# A minibinder for a putative adenylate kinase

## The starting design

The target was a putative adenylate kinase from Heimdallarchaeum.

Target sequence: MKKAIIITGTPGTGKTTLAKKLEGDGYLVVNITNLVREKELYETYDKKLDTLIVDEEKLEKELIKLIEANKNKFPLVLDSHLVEIPKDFLFHCFVLRCSIKNLILRLKERDYKQRKIDENVEAEIMEVVLTDMLDLYSPEKVTVINTDGDIEESYKKMKEKIESLLNIDSN

Starting binder: SEEERIEREARENIEAVHELLREFFREYEDFFDDDDDDDDDDDDRREALYDRFRARFRDARQQYRRSYNILNRNRIR

The two are predicted to dock like this:
């Protein structure tokens, strides 16, 4: 299928966990951070922030190439807090959300320094990822998945939405 | 330069939102500083705290988002 599912959300909301569950169910998953590093899709490394600055045009071109090359019967899965593709390539966008308490706990488990934890919690309160996706895509293409509870229930909700959309296309 | 002016304005907008968030986090930390781990009543109290700040967060989000994106565009987090 020449379309992609975006799994996005603030770091710590459970994107990679749900993406791995989809991979176990036969989806092909692209982790954007790994792709950026492997294909050198960045302009520079910011020493002050200790992070890569992604080259937006190179990344978009590479993602379109991967989507058009997708021979899997399922949409390509894009796992990132930092991903945009043209609307015509979007199958559906899932924005993962969680409580501030859980976000802090999960980011501490990743050994994030307090400054990095504060920054991501702030971005979550301000709904940066959600509002970016709603502005870029139509609301019917964006589904919020809460990950505070049992992650299996979150995955079940995600799969039910995907399967519903696949059945519409088949009909 | 124009780039320096744009970034300065973005930082100023972020600072204004930081004052709001400091107020929120002071109350948030006071709720959970000591012994109240994983209590359902704590979740209700957190939701009530969010409700008190809801309109102010809504009003801040558009300004914050534009400024955040200027300062952090394409940065892996």
């Amino acid at each position: 299928m020449k379309k992609a599912i975006i799994i996005t959300g603030t770091p710590g909301t459970g994107k990679t966990t749900l993406a791995k569950k989809l991979e176990g169910d036969g989806y092909l998953v692209v982790n954007i951070t790994n792709l950026v590093r492997e294909k050198e899709l960045y302009e520079t490394y910011d020493k002050k922030l200790d992070t890569l600055i992604v080259d937006e045009e190179k990344l978009e071109k590479e993602l379109i190439k991967l989507i058009e090359a997708n021979k899997n019967k399922f949409p390509l899965v894009l796992d990132s807090h930092l991903v945009e593709i043209p609307k015509d390539f979007l199958f559906h966008c899932f924005v993962l959300r969680c409580s501030i308490k859980n976000l802090i706990l999960r980011l501490k488990e990743r050994d994030y320094k307090q400054r990095k934890i504060d920054e991501n919690v702030e971005a979550e309160i301000m709904e940066v990822v959600l509002t970016d996706m709603l502005d870029l895509y139509s609301p019917e293409k964006v589904t919020v998945i809460n990950t505070d509870g049992d992650i299996e229930e979150s995955y079940k909700k995600m799969k039910e939405k995907i399967e519903s959309l696949l059945n519409i296309d088949s009909n | 330069s124009e780039e320096e002016r744009i970034e300065r304005e973005a930082r100023e907008n972020i600072e204004a939102v930081h004052e709001l968030l400091r107020e929120f986090f002071r109350e948030y930390e006071d709720f959970f500083d000591d012994d109240d781990d994983d209590d359902d009543d704590d979740d209700d109290r957190r939701e009530a705290l969010y409700d008190r700040f809801r309109a102010r967060f809504r009003d801040a989000r558009q300004q914050y988002r534009r400024s955040y994106n200027i300062l952090n565009r394409n940065r892996i987090r």

The binder had 77 residues and three helices. Its V17, L21, F57, Y64 and Y68 covered a largely hydrophobic target patch spanning E122 to V128, with H18, R61, R65 and N69 making polar contacts around it. Its tail, N74 to R77, paired backbone to backbone with the target strand carrying L52 and V54.

All structures and effects here came from computational prediction, and binding was never measured. Each round mutated the best design so far, called the working design.

## The tail and the rim of the patch

In round 1, with N to L at position 69 and I to L at position 76, predicted binding came out weaker than for the starting design. On helix 3, N69 had hydrogen-bonded to target D132, while I76 had anchored the tail against target T33, L52 and V54. The variant could not be placed reliably, so contacts offered no explanation.

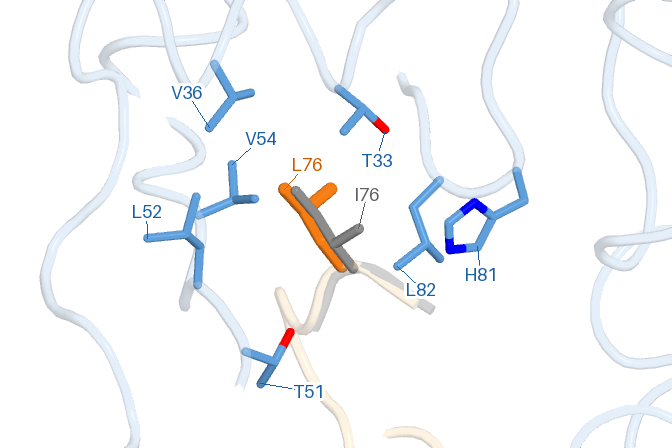
I to L at position 76 near target T33, L52 and V54, with the old side chain gray, the new one orange and target residues blue. Only one of the repeated predictions is pictured each time, with dashes for its possible hydrogen bonds; some don't hold up in repeat predictions, and the text doesn't count them.

Round 2 changed H to R at position 18, on helix 1, and predicted binding improved. A hydrogen bond to target E122 became a salt bridge with added packing. Arginine's reach and dependable positive charge probably suited this glutamate better. The variant became the working design.

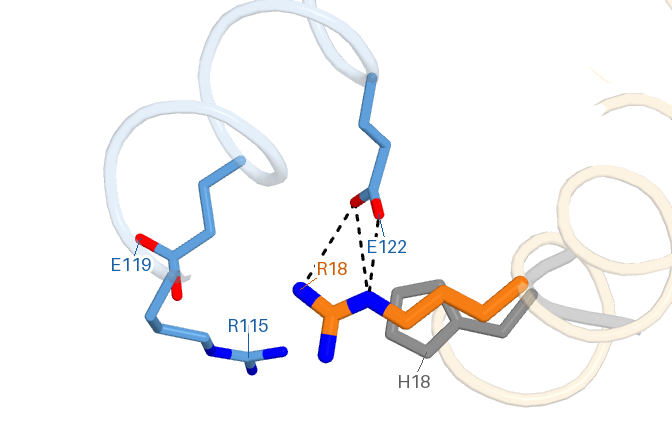
H to R at position 18, with target R115, E119 and E122.

Given F to K at position 31 and N to L at position 69, the round 3 binder was expected to bind worse. Loop position 31 had no lasting target contact either way. L69 traded the hydrogen bond for packing against target L82 and D132, while binder R75 lost its hold on target D46 and L49. Neither mutation could be blamed separately.

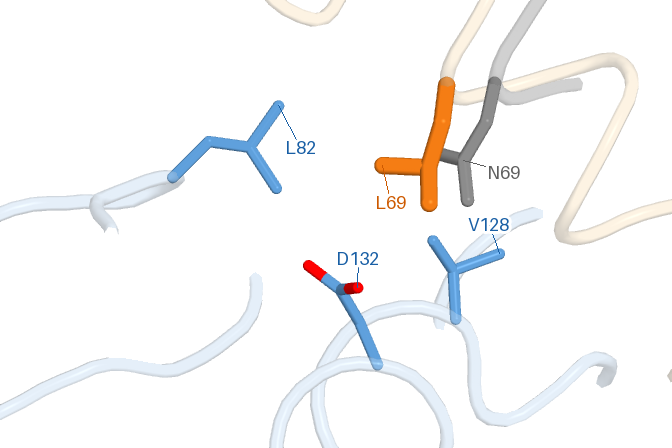
N to L at position 69, with target L82, V128 and D132.

## Helices 2 and 3 and the acidic loop

Round 4 combined F to L at position 32, A to E at position 48 and R to A at position 61, and ranked below the working design for predicted binding. R61 had formed a salt bridge with target E127, hydrogen-bonded to the I125 backbone and leaned on M126. Alanine only grazed M126. That loss was a plausible cause, since the other positions stayed clear of the target.

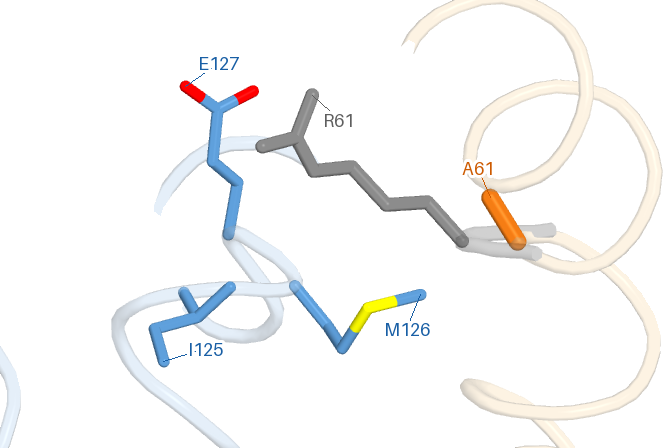
R to A at position 61, with target I125, M126 and E127.

With E to D at position 47 in round 5, modelled binding was about equal to the working design's. Neither acid made steady target contact from helix 2, and the mutation was dropped.

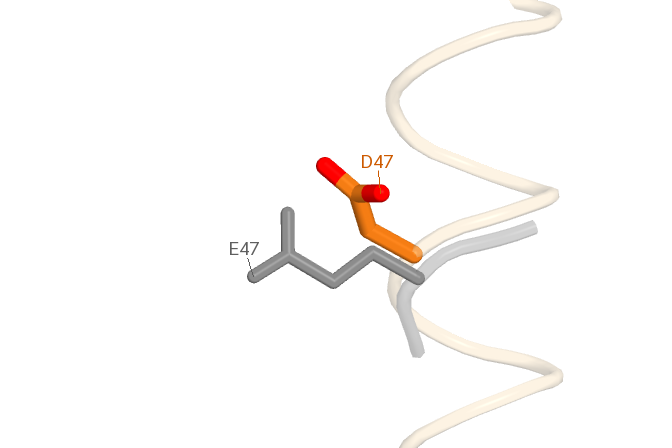
E to D at position 47, with no target residue close enough to draw.

Round 6 changed Q to A at position 63, with no net effect on predicted binding. This helix 3 position did not engage the target, although elsewhere binder R75 lost its salt bridge to target D46.

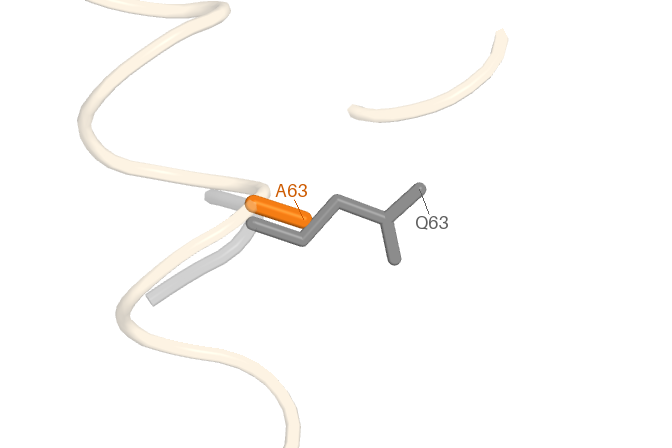
Q to A at position 63, with no target residue in range.

Given F to K at position 57 and Y to F at position 64, the round 7 binder was expected to bind far worse. F57 had rested on target I125 and M126, and Y64 had covered M126 and V128 while hydrogen-bonding to E122. No trustworthy pose emerged. Placing a charge on the hydrophobic patch and removing the tyrosine hydroxyl could each have hurt.

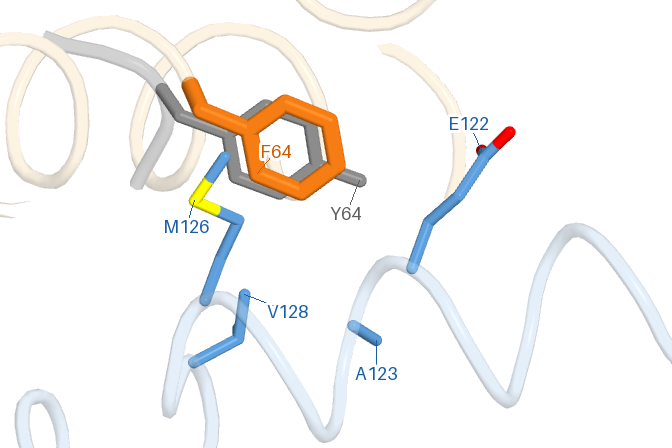
Y to F at position 64, with target E122, A123, M126 and V128.

Round 8, with F to L at position 32 and D to P at position 36, ranked level with the working design for predicted binding. Both loop positions lacked steady target contacts before and after.

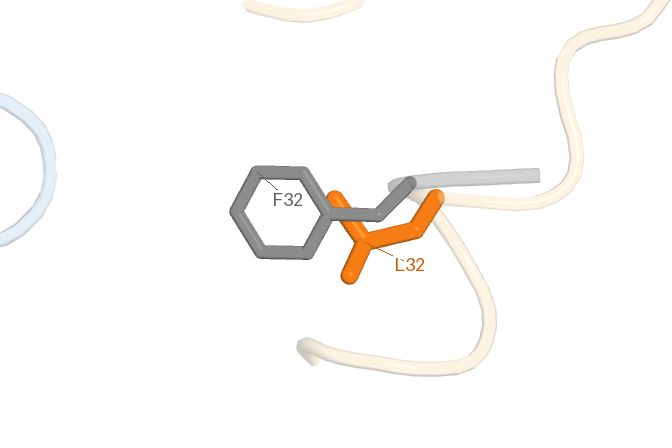
F to L at position 32, with no target residue in range.

In round 9, with D to V at position 34, D to P at position 36 and I to V at position 76, predicted binding came out far stronger. V76 kept the backbone pairing with target L52, gave up T33 and T51, and reached L82. V34 and P36 made no steady contact, but the pose shifted. Binder F24 and F25 left target I100, while binder D43 met target K101 and binder E47 hydrogen-bonded to the I100 backbone.

Valine is well suited to extended strands, and shedding loop charge may have helped the binder settle, but the contributions were not separated. All three mutations were carried forward.

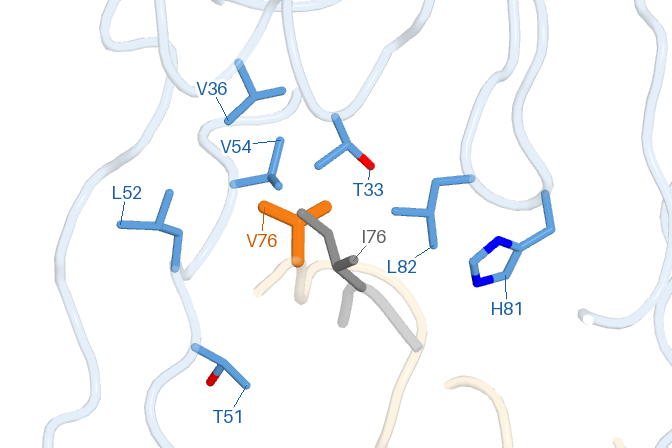
I to V at position 76, with target T33, L52, V54 and L82.

## Helix 3 and the contact at target I100

Round 10 changed E to D at position 47 and N to L at position 69, with no net effect on predicted binding. The shorter D47 lost the hydrogen bond to target I100, while L69 nestled against target L82, V128 and D132. The effects may have cancelled, or both may have been small.

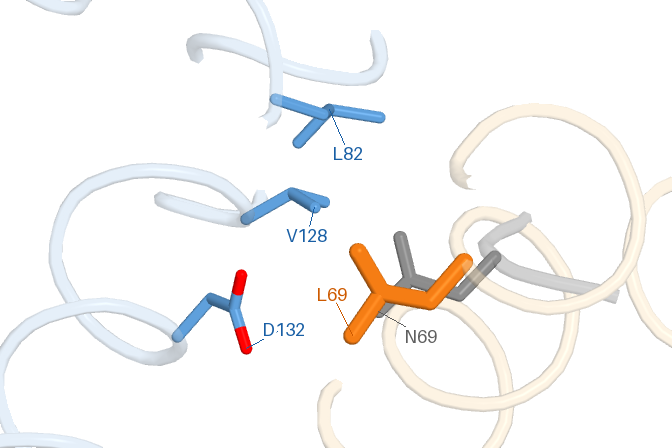
N to L at position 69, with target L82, V128 and D132.

Given R to V at position 61 and N to L at position 69, the round 11 binder was expected to bind better. R61, by then holding only its salt bridge to target E127, gave way to a valine lying against target M126. Binder R65 picked up E127 and hydrogen-bonded to the M126 backbone, and L69 again met target L82 and V128.

The pair probably extended the hydrophobic cover without sacrificing the charge interaction. Leucine had not brought a gain in earlier combinations, so context seemed to matter. Both mutations entered the working design.

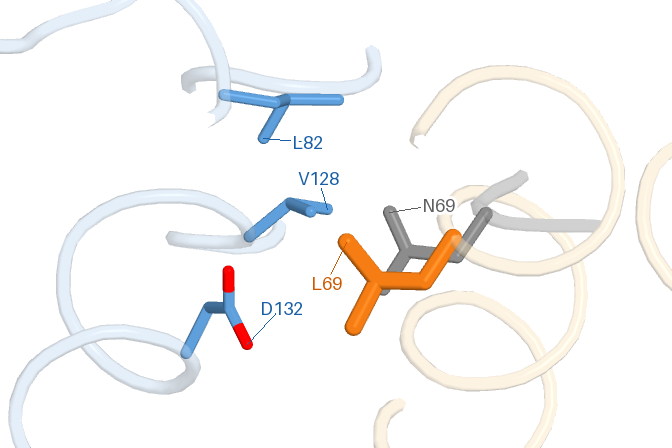
N to L at position 69, beside target L82, V128 and D132.

Round 12 combined E to W at position 47, Y to L at position 64 and R to Y at position 73, and ranked far below the working design for predicted binding. W47 touched target I100 and I125 but lost the backbone hydrogen bond. L64 kept only target M126, abandoning E122 and V128. Y73 swapped a salt bridge with target D132 for contact with E56 and a hydrogen bond to E84. The new contacts apparently did not repay the losses.

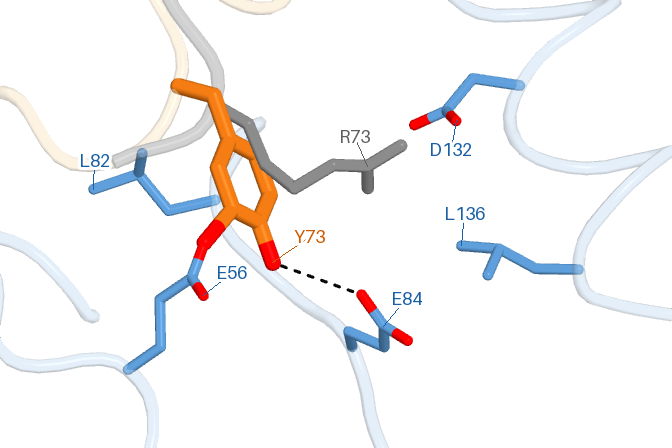
R to Y at position 73, with target E56, E84 and D132.

## The periphery and the patch

In round 13, with S to G at position 1, F to L at position 32 and E to D at position 47, modelled binding was about unchanged. Positions 1 and 32 stayed off the target. D47 lost contact with target S99 and I100, suggesting that those interactions contributed little.

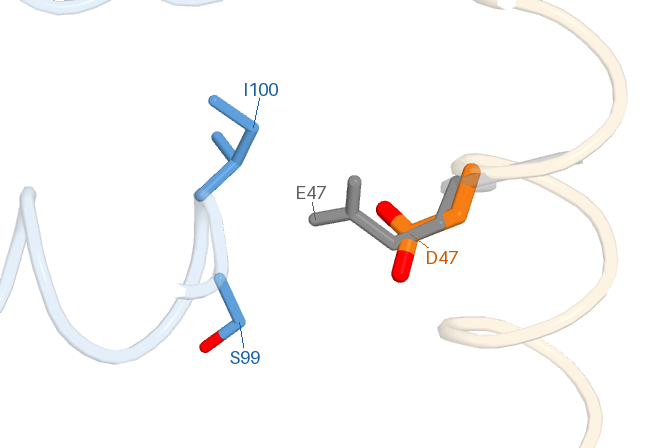
E to D at position 47, with target S99 and I100.

Round 14 changed R to G at position 11, with no net effect on predicted binding. Glycine tends to destabilize helices, but neither residue at this helix 1 site held the target.

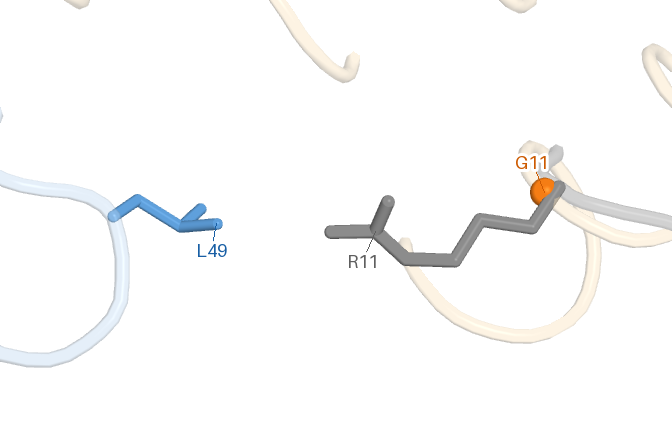
R to G at position 11, with target L49.

Given F to L at position 32 and D to S at position 33, the round 15 binder was expected to bind much as before. S33 stayed unengaged. L32 reached target D118 and V121, and binder D38 gained a backbone hydrogen bond to target K101, without evident benefit.

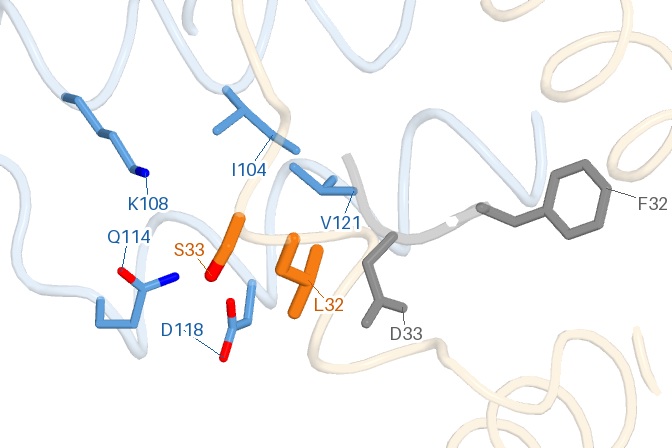
F to L at position 32 and D to S at position 33 near target I104, D118 and V121, with the old binder laid onto the new pose.

Round 16, with E to A at position 12, F to L at position 32 and D to S at position 42, ranked alongside the working design for predicted binding. None of these positions touched the target consistently, before or after.

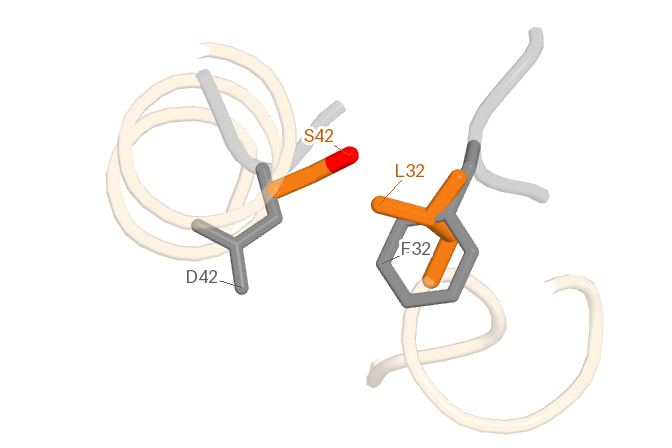
F to L at position 32 and D to S at position 42, with the old binder laid onto the new pose and no target residue in range.

In round 17, with D to L at position 37, Y to K at position 64 and N to D at position 72, predicted binding came out far weaker. D37 had been clear of the target and N72 had only brushed target L82, whereas Y64 had been central. The variant had no dependable pose, but losing the ring over target M126 and V128 was the likeliest cause.

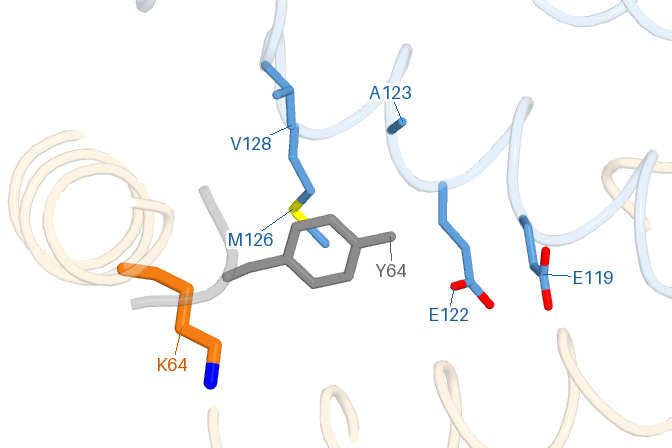
Y to K at position 64 near target E122, M126 and V128, with the variant laid onto the earlier pose.

## What the target wanted

The round 11 design was the best overall, with a confidently modelled interface and far stronger predicted binding than the start. It carried R18, V34, P36, V61, L69 and V76.

Final binder: SEEERIEREARENIEAVRELLREFFREYEDFFDVDPDDDDDDDDRREALYDRFRARFRDAVQQYRRSYLILNRNRVR

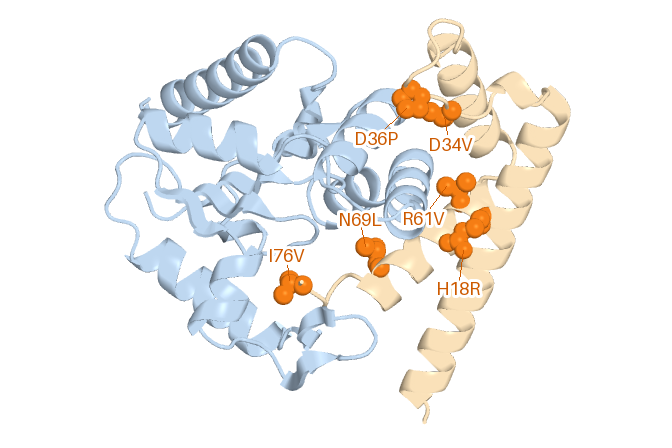
The final complex, with the target pale blue, the binder pale orange and side chains that differ from the start as orange spheres.

The predictions favored hydrophobic cover over target I125, M126 and V128, supplied by binder V17, Y50, F53, V61, Y64 and Y68, with L69 extending it to target L82. Around that patch they favored arginines facing acids: binder R18 at target E122, R54 and R65 at E127, and R73 at D132. The tail paired with the target strand at L52 and V54, with a compact valine at binder position 76. In the final model, binder V34 and P36 also rested against target I104 and L105.

The predictions argued most against replacing binder Y64, whose ring covered the patch while its hydroxyl could reach target E122. Every variant lacking it fared far worse, although each carried other mutations. Lysine at binder position 57 and alanine at 61 also appeared only in poorer designs, while mutations confined to positions away from the target made little predicted difference.